A minibinder against a DUF1826 domain-containing protein

The target, a DUF1826 domain-containing protein from Pseudomonadota: MLHCLLSDRIGDFAAIYDEDVELVSVSRPASVSLDALAEHLFASRQDVRIEWEQAARDANAPLAALSVSIDAEGLAALGEEIALASDMLSELVGCERVGIRVTTLRRPMCPRFHVDHIPCRMLVTIGGPGTEWIASGDVDQAIVADRDTAAPPIRRGGGIRRLATRNWSLLKGGTWDGRFGGVVHRSPHETVGRLLLSFDPIFTDPGGEPRREDTIVPPDPKP

The starting binder, 65 residues long: MSKRKKEQKLIKKAVKKYFEEEGTPSERLQRVLEELEEELKKEGLNPKRVIGIIRLNIKFGKEEF

This is the structural model for those sequences.
């Protein structure tokens, strides 16, 4: 049986390497600047969708599209959070590059429960409701596989969980290890706005799997 | 002592040693991890988990920049 680890320590993300862990969610220190940014974006009703790939330690996220709606302090706070999360993911899984998406959402973009076909994904909801997910022990895999049903893929007695707002939440995907099909999750269906960050590790190897041997003997940082 | 308590002791020792060592960050980390590898095998601990915690604690554990 797989389980979720909730923590307040970034180091605990490395529990993702335990075979019995499907998700690690780590709380972040309070940030007045990030809270104000989220409130401002929702009040402005501006839709934002920024997608890019960067070197994992790059600190210059291309957030110019947000500068019309958000003051410099909010942008700096968001940029710092993105840079830190990108750097942490690289330190953890050994990717040199990270795919990043920043999205404001007022409706569910992905309302169906699904798994990601990548090794892992980190999700951060700065404001608004967090991503919904089903613990692997509560998943009915026959329903997940059935493209013709809208039924929720929940075993009897199972429940839908929610990732905490502001937490960094790392989800195993379907290509992590070939034994686990990935965390089943979906967009929340509330119509209130949310600001979602997603971080995907990018590897040069086929299939996009983590290079696990590299994380046992981690590469030296470049000078 | 449980595996998790053994891990916590090793992680604390490794992080402390890293900050006490001299050299570049890369050189210090390499020495700490080389010393740790034999102990991880001896104790039957998951090396990816333990090394990952150490790396993350060294770089991010203070939550400061």
């Amino acid at each position: 049986m797989l389980h979720c680890l909730l923590s307040d320590r970034i180091g605990d993300f490395a529990a993702i390497y335990d075979e019995d862990v499907e998700l690690v969610s780590v709380s972040r220190p309070a940030s007045v600047s990030l809270d104000a940014l989220a409130e401002h974006l929702f009040a402005s009703r501006q839709d934002v969708r920024i997608e890019w790939e960067q070197a994992a330690r790059d600190a210059n996220a291309p957030l110019a599209a947000l500068s019309v709606s958000i003051d410099a302090e909010g942008l700096a706070a968001l940029g710092e959070e993105i840079a830190l999360a990108s750097d942490m993911l690289s330190e953890l899984v050994g990717c040199e590059r990270v795919g990043i998406r920043v999205t404001t959402l007022r409706r569910p973009m992905c309302p169906r429960f699904h798994v990601d076909h990548i090794p892992c994904r980190m999700l951060v909801t700065i404001g608004g409701p967090g991503t919904e997910w089903i613990a692997s022990g509560d998943v009915d895999q026959a329903i997940v596989a059935d493209r013709d049903t809208a039924a929720p893929p929940i075993r009897r007695g199972g429940g839908i969980r929610r990732l905490a707002t502001r937490n960094w939440s790392l989800l195993k995907g379907g290509t992590w290890d070939g034994r686990f099909g990935g965390v089943v999750h979906r967009s929340p269906h509330e119509t209130v706005g949310r600001l979602l960050l997603s971080f995907d590790p990018i590897f040069t190897d086929p299939g996009g799997e983590p290079r696990r041997e590299d994380t046992i003997v981690p590469p030296d940082p470049k000078p | 002592m449980s595996k998790r308590k053994k891990e916590q002791k090793l992680i604390k020792k490794a992080v402390k040693k890293y900050f006490e060592e001299e050299g570049t960050p890369s050189e210090r980390l390499q020495r700490v991890l080389e010393e740790l590898e034999e102990e991880l095998k001896k104790e039957g601990l998951n090396p990816k988990r333990v090394i990952g915690i150490i790396r993350l604690n060294i770089k991010f554990g203070k939550e400061e920049f």

The site is largely helical, with nonpolar side chains flanked by acidic ones. From the binder's third helix, L56 and F60 cover target I10 and M88, I53 rests on G11, and K48 lies against Y17. Binder R4 and R49 form salt bridges with target D18, as R55 does with E91 and K59 with D87 and E91. Binder loop residue N46 hydrogen-bonds to D18 and the backbone of Y17.

Every structure and binding outcome here comes from computation, not experiment. Each variant is built on the best design so far, called the parent.

In terms of predicted binding, G52A+E64N is a step backward from the parent. In the third helix, binder G52 only grazes target A14, whereas alanine meets Y17; loop residue N64 brushes target R9. The binder shifts, and its N46 loses the hydrogen bond to D18. Even a methyl group may crowd position 52, though the edits are not tested separately.

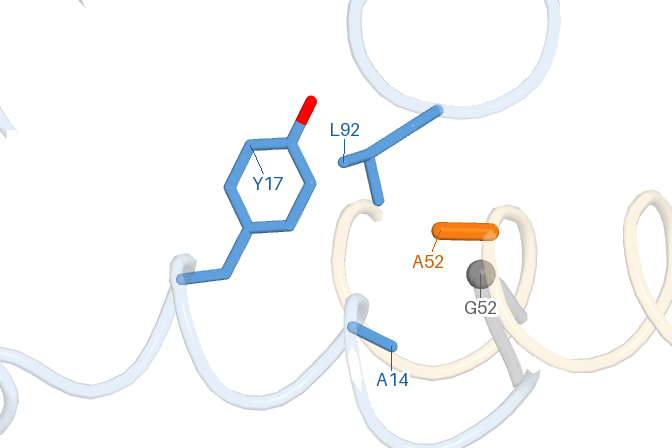
G52A near target A14, Y17 and L92, with the old side chain gray, the new one orange and target residues blue. The close-ups each come from a single predicted structure, whose polar contacts are dashed; the text goes by what most predictions agree on, which may be fewer bonds.

If L33E+R49F were made, binding would probably be severely compromised. No reliable bound arrangement emerges. Phenylalanine cannot replace the salt bridge from binder R49 to target D18. Binder L33 has no steady target contact, but a charge there could unsettle the second helix.

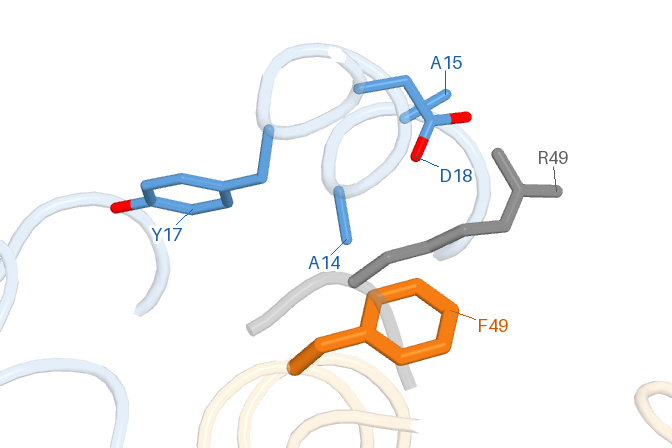
R49F, overlaid on the parent's pose, near target A14, A15, Y17 and D18.

The complex bearing S26N+G52L is likely looser than the parent's. Binder position 26 stays clear of the target, while L52 presses against target A14, Y17 and L92. The binder moves, losing its N46 hydrogen bonds and R4 salt bridge. The added nonpolar contact apparently fails to repay the polar contacts lost.

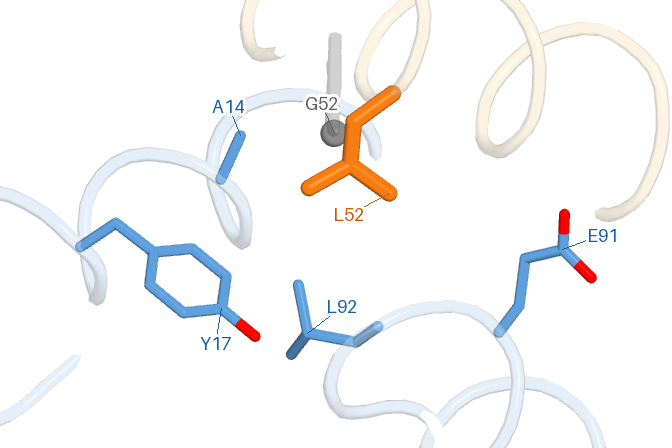
G52L near target A14, Y17, E91 and L92.

With I53N+N57E, the binder is predicted to bind more strongly than the parent. Both positions lie in the third helix. N53 keeps isoleucine's contact with target G11 and adds hydrogen bonds to its backbone and to D12. Where N57 merely skimmed G11, E57 rests against it, bonds to its backbone and forms a salt bridge with target R9. As the pose adjusts, binder Q8 bonds to D12, and binder R4 trades D18 for D12. This exposed backbone and its charged neighbours seem to suit polar partners. Both edits are carried forward.

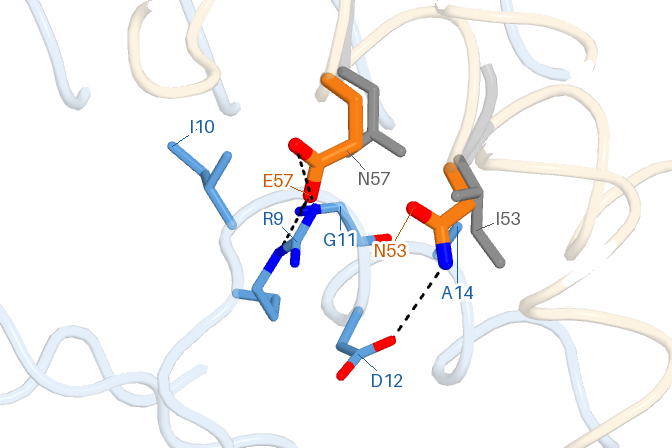
I53N+N57E near target R9, I10, G11 and D12.

G52F+K59Y likely makes the binder much looser than the parent. The complex cannot be modelled with confidence. Tyrosine lacks the charge that pairs binder K59 with target D87 and E91, and phenylalanine adds still more bulk at position 52, so either edit could be responsible.

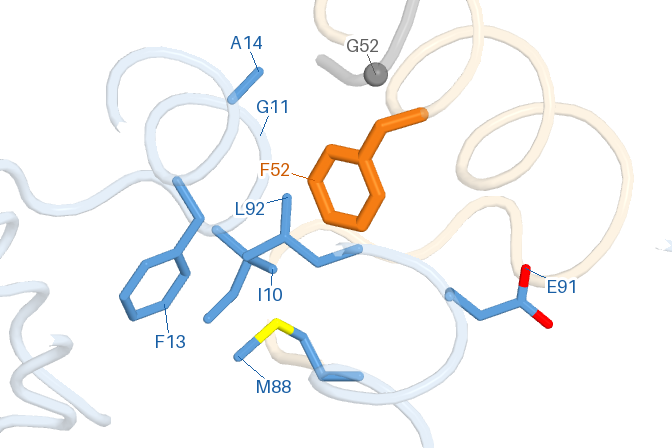
G52F near target F13, A14, M88, E91 and L92.

Versus the parent, R49D+K59T is probably by far the weaker binder. It finds no dependable placement. Aspartate puts a negative charge where binder R49 paired with target D18, while threonine gives up the K59 salt bridges. Charge matching presumably suffers at both ends of the site.

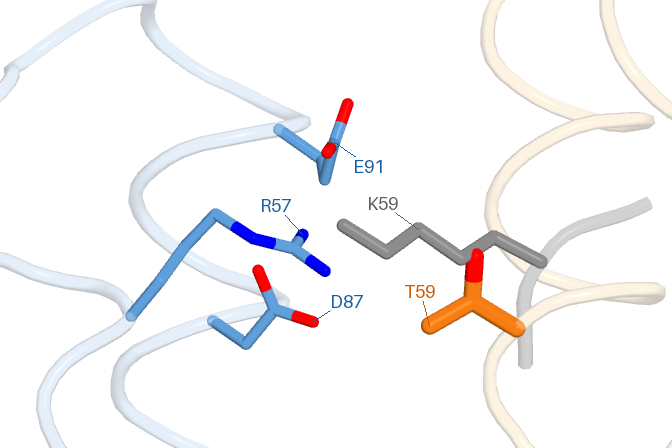
K59T near target R57, D87 and E91.

For predicted binding, R4Y+L29M is neither a gain nor a loss, and the parent stays. In the first helix, tyrosine reduces R4's salt bridge with target D12 to a glancing touch, and binder Q8 loses its hydrogen bond. In the second, methionine drops L29's faint contact with target P223. These contacts appear dispensable.

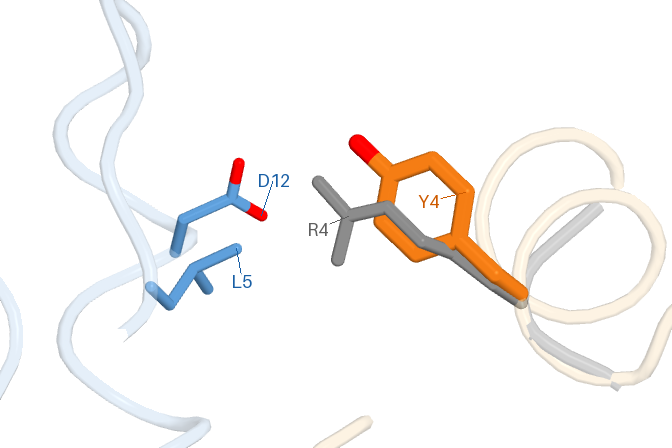
R4Y near target L5 and D12.

Making R55M+F60I would probably weaken binding greatly. The binder's position becomes uncertain. In the parent, R55 pairs with target E91 and bonds to the backbone of K222 and P223, while F60 spans target I10, L84, D87, M88 and E91. Methionine has no charge and isoleucine covers less surface than the ring; either loss may matter.

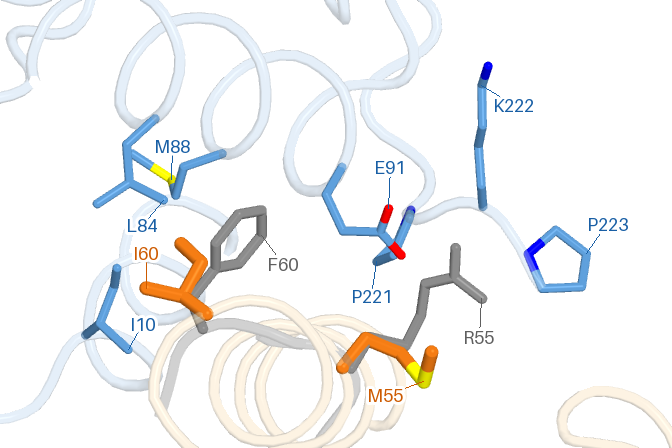
R55M+F60I, overlaid on the parent's pose, near target I10, L84, M88, E91, K222 and P223.

The complex formed with E63Y+E64N is likely tighter than the parent's. Neither glutamate had a steady target partner. Now Y63, ending the third helix, lies against target L84 and hydrogen-bonds through its own backbone to R28. Binder N64 meets target R9 and bonds to the I10 backbone, and binder F65 gains contact with P29. This extension seems to outweigh the loss of the bonds from binder N53 and E57 to the G11 backbone, and of L56's contact with I10. The variant becomes the parent.

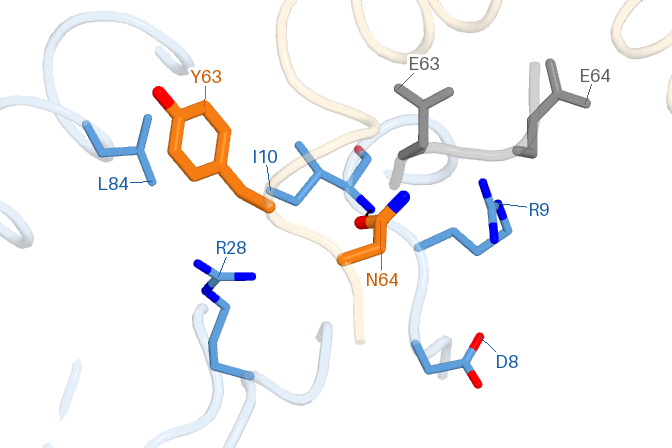
E63Y+E64N near target D8, R9, I10, R28 and L84, with the old binder overlaid on the new pose.

N46Y+L56Y is a large step backward in predicted binding. No trustworthy pose is found. The parent's N46 bonds to target Y17 and D18, and its L56 nestles among G11, M88, E91 and L92. Tyrosine may be too large for either setting.

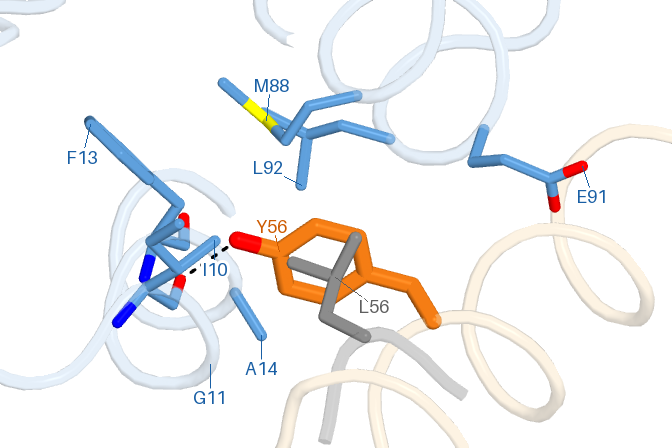
L56Y near target G11, M88, E91 and L92.

If V50T+E57M were made, binding would probably suffer badly. Binder position 50 has no steady target contact before or after. M57 still touches target G11 but cannot form the salt bridge with R9. Binder N53 regains its bond to the G11 backbone, but hydrogen bonds to target D12, D18 and R28 disappear. The missing charge is a plausible cause, although T50 might also disturb the third helix.

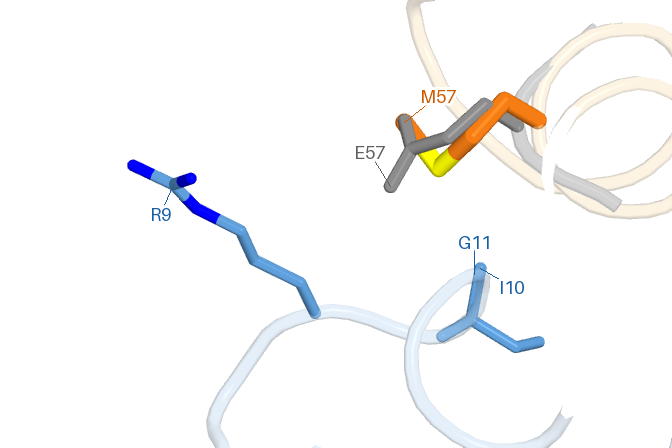
E57M near target R9, I10 and G11.

The complex bearing N53H+I58V is likely no tighter or looser than the parent's, and neither edit is kept. Histidine exchanges asparagine's hydrogen bond to target D12 for one to the G11 backbone and lies against both residues, while binder E57 slips off G11. The trade looks even. Neither side chain at binder position 58 engages the target.

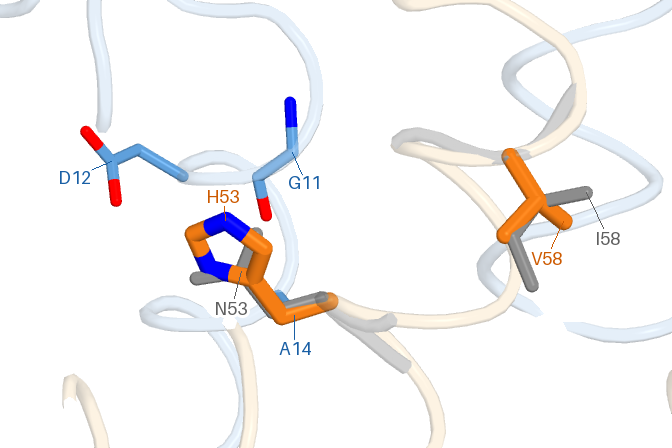
N53H+I58V, shown with target G11, D12 and A14.

With L45F+N53H, the binder is expected to bind about as strongly as the parent, which is retained. Histidine makes the same exchange at target G11 and D12. Binder loop position 45 has no lasting target contact as leucine or phenylalanine, which may explain its tolerance.

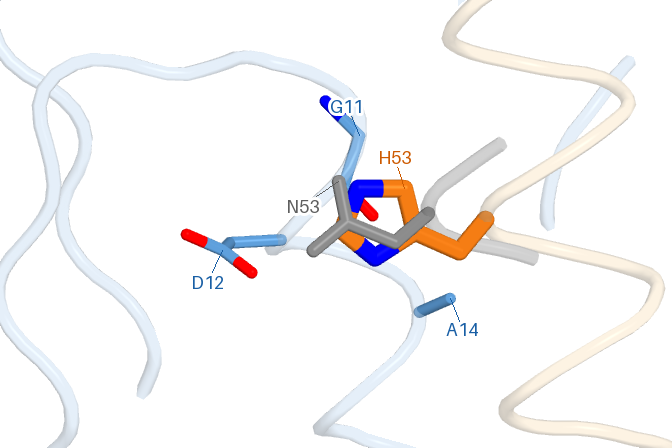
N53H near target G11, D12 and A14.

L56Y+E57L likely makes a far looser binder than the parent. The bound arrangement is again unresolved. Leucine removes the charge facing target R9, and tyrosine may overfill the space beside target M88 and L92. Both changes echo earlier setbacks, but neither is isolated.

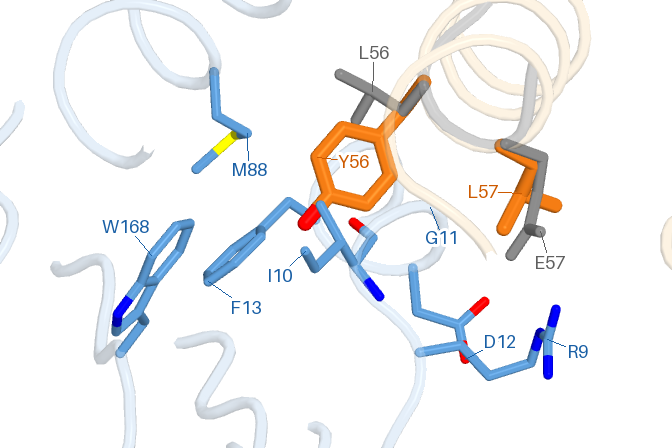
L56Y+E57L, overlaid on the parent's pose, near target R9, I10, G11, F13 and M88.

Versus the parent, E21S+N53H is probably an equally good binder, and it is not adopted. Binder loop position 21 remains out of steady contact, and H53 again bonds to the backbone of target G11. The same result with different companion edits suggests that histidine and asparagine are interchangeable here.

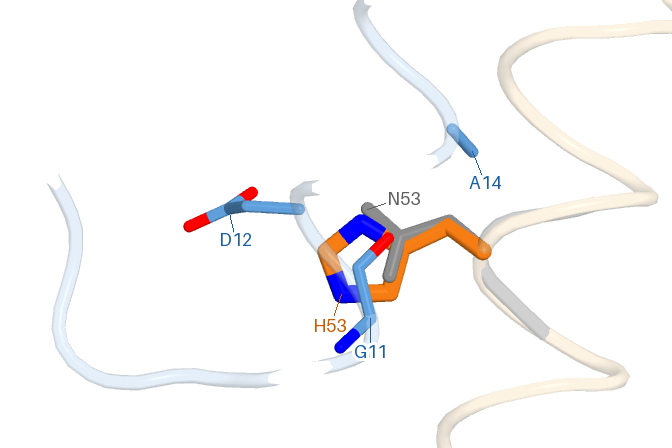
N53H near target G11, D12 and A14, with the old binder overlaid on the new pose.

In terms of predicted binding, E57V+K59F falls far behind the parent. Valine loses touch with target R9 and G11. Phenylalanine removes a like-charge approach to target R57 and spreads over L84, D87, M88 and E91, but forfeits lysine's salt bridges. The binder shifts, bringing its L56 onto target F13 and A14 while losing hydrogen bonds to D12 and D18. Extra nonpolar contact seems a poor substitute for these charge pairs.

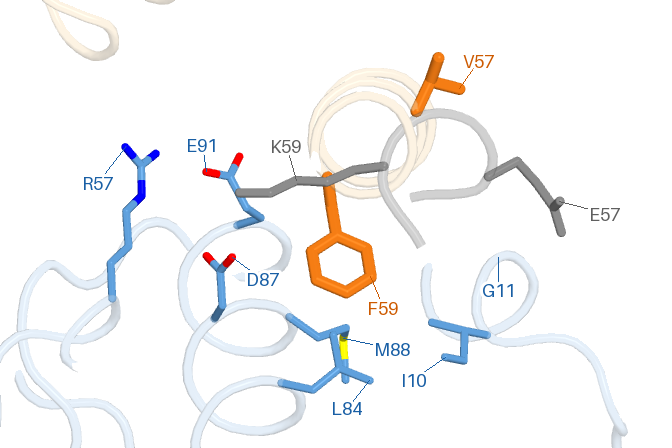
E57V+K59F near target G11, R57, L84, D87, M88 and E91.

The best design carries I53N+N57E+E63Y+E64N. It is predicted to bind far better than the starting binder, with a confidently modelled interface.

Its sequence: MSKRKKEQKLIKKAVKKYFEEEGTPSERLQRVLEELEEELKKEGLNPKRVIGNIRLEIKFGKYNF

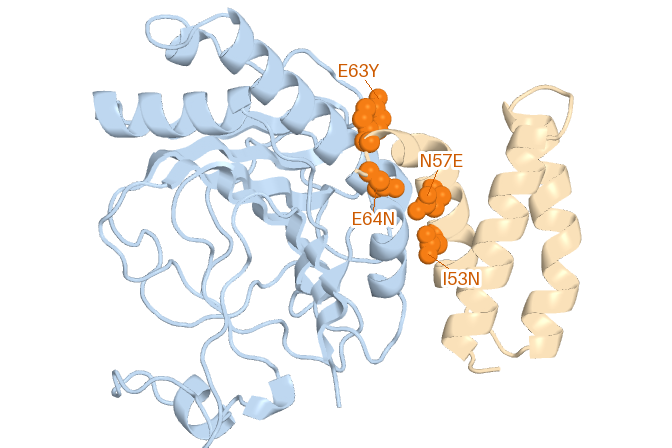
The final complex, with the target pale blue, the binder pale orange and side chains that differ from the start as orange spheres.

Against this target, the predictions favor a helix with a compact nonpolar centre and matched charges around it. Binder L56 and F60 supply the centre, together covering target I10, L84, M88 and L92. Positive side chains suit binder position 49, facing D18, and positions 55 and 59, facing the D87 and E91 patch, while a negative one suits position 57, facing R9. Hydrogen-bonding groups complete the rim: asparagine at binder positions 46 and 64, and asparagine or histidine at 53. Aromatic residues at 63 and 65 extend the interface toward target L84, R28 and P29.

The predictions disfavor variants that enlarge binder G52, put tyrosine at 56, or exchange the third helix's salt bridges for nonpolar contact. Because the edits come in pairs, each preference at a single position is an inference, best supported where it recurs with different partners.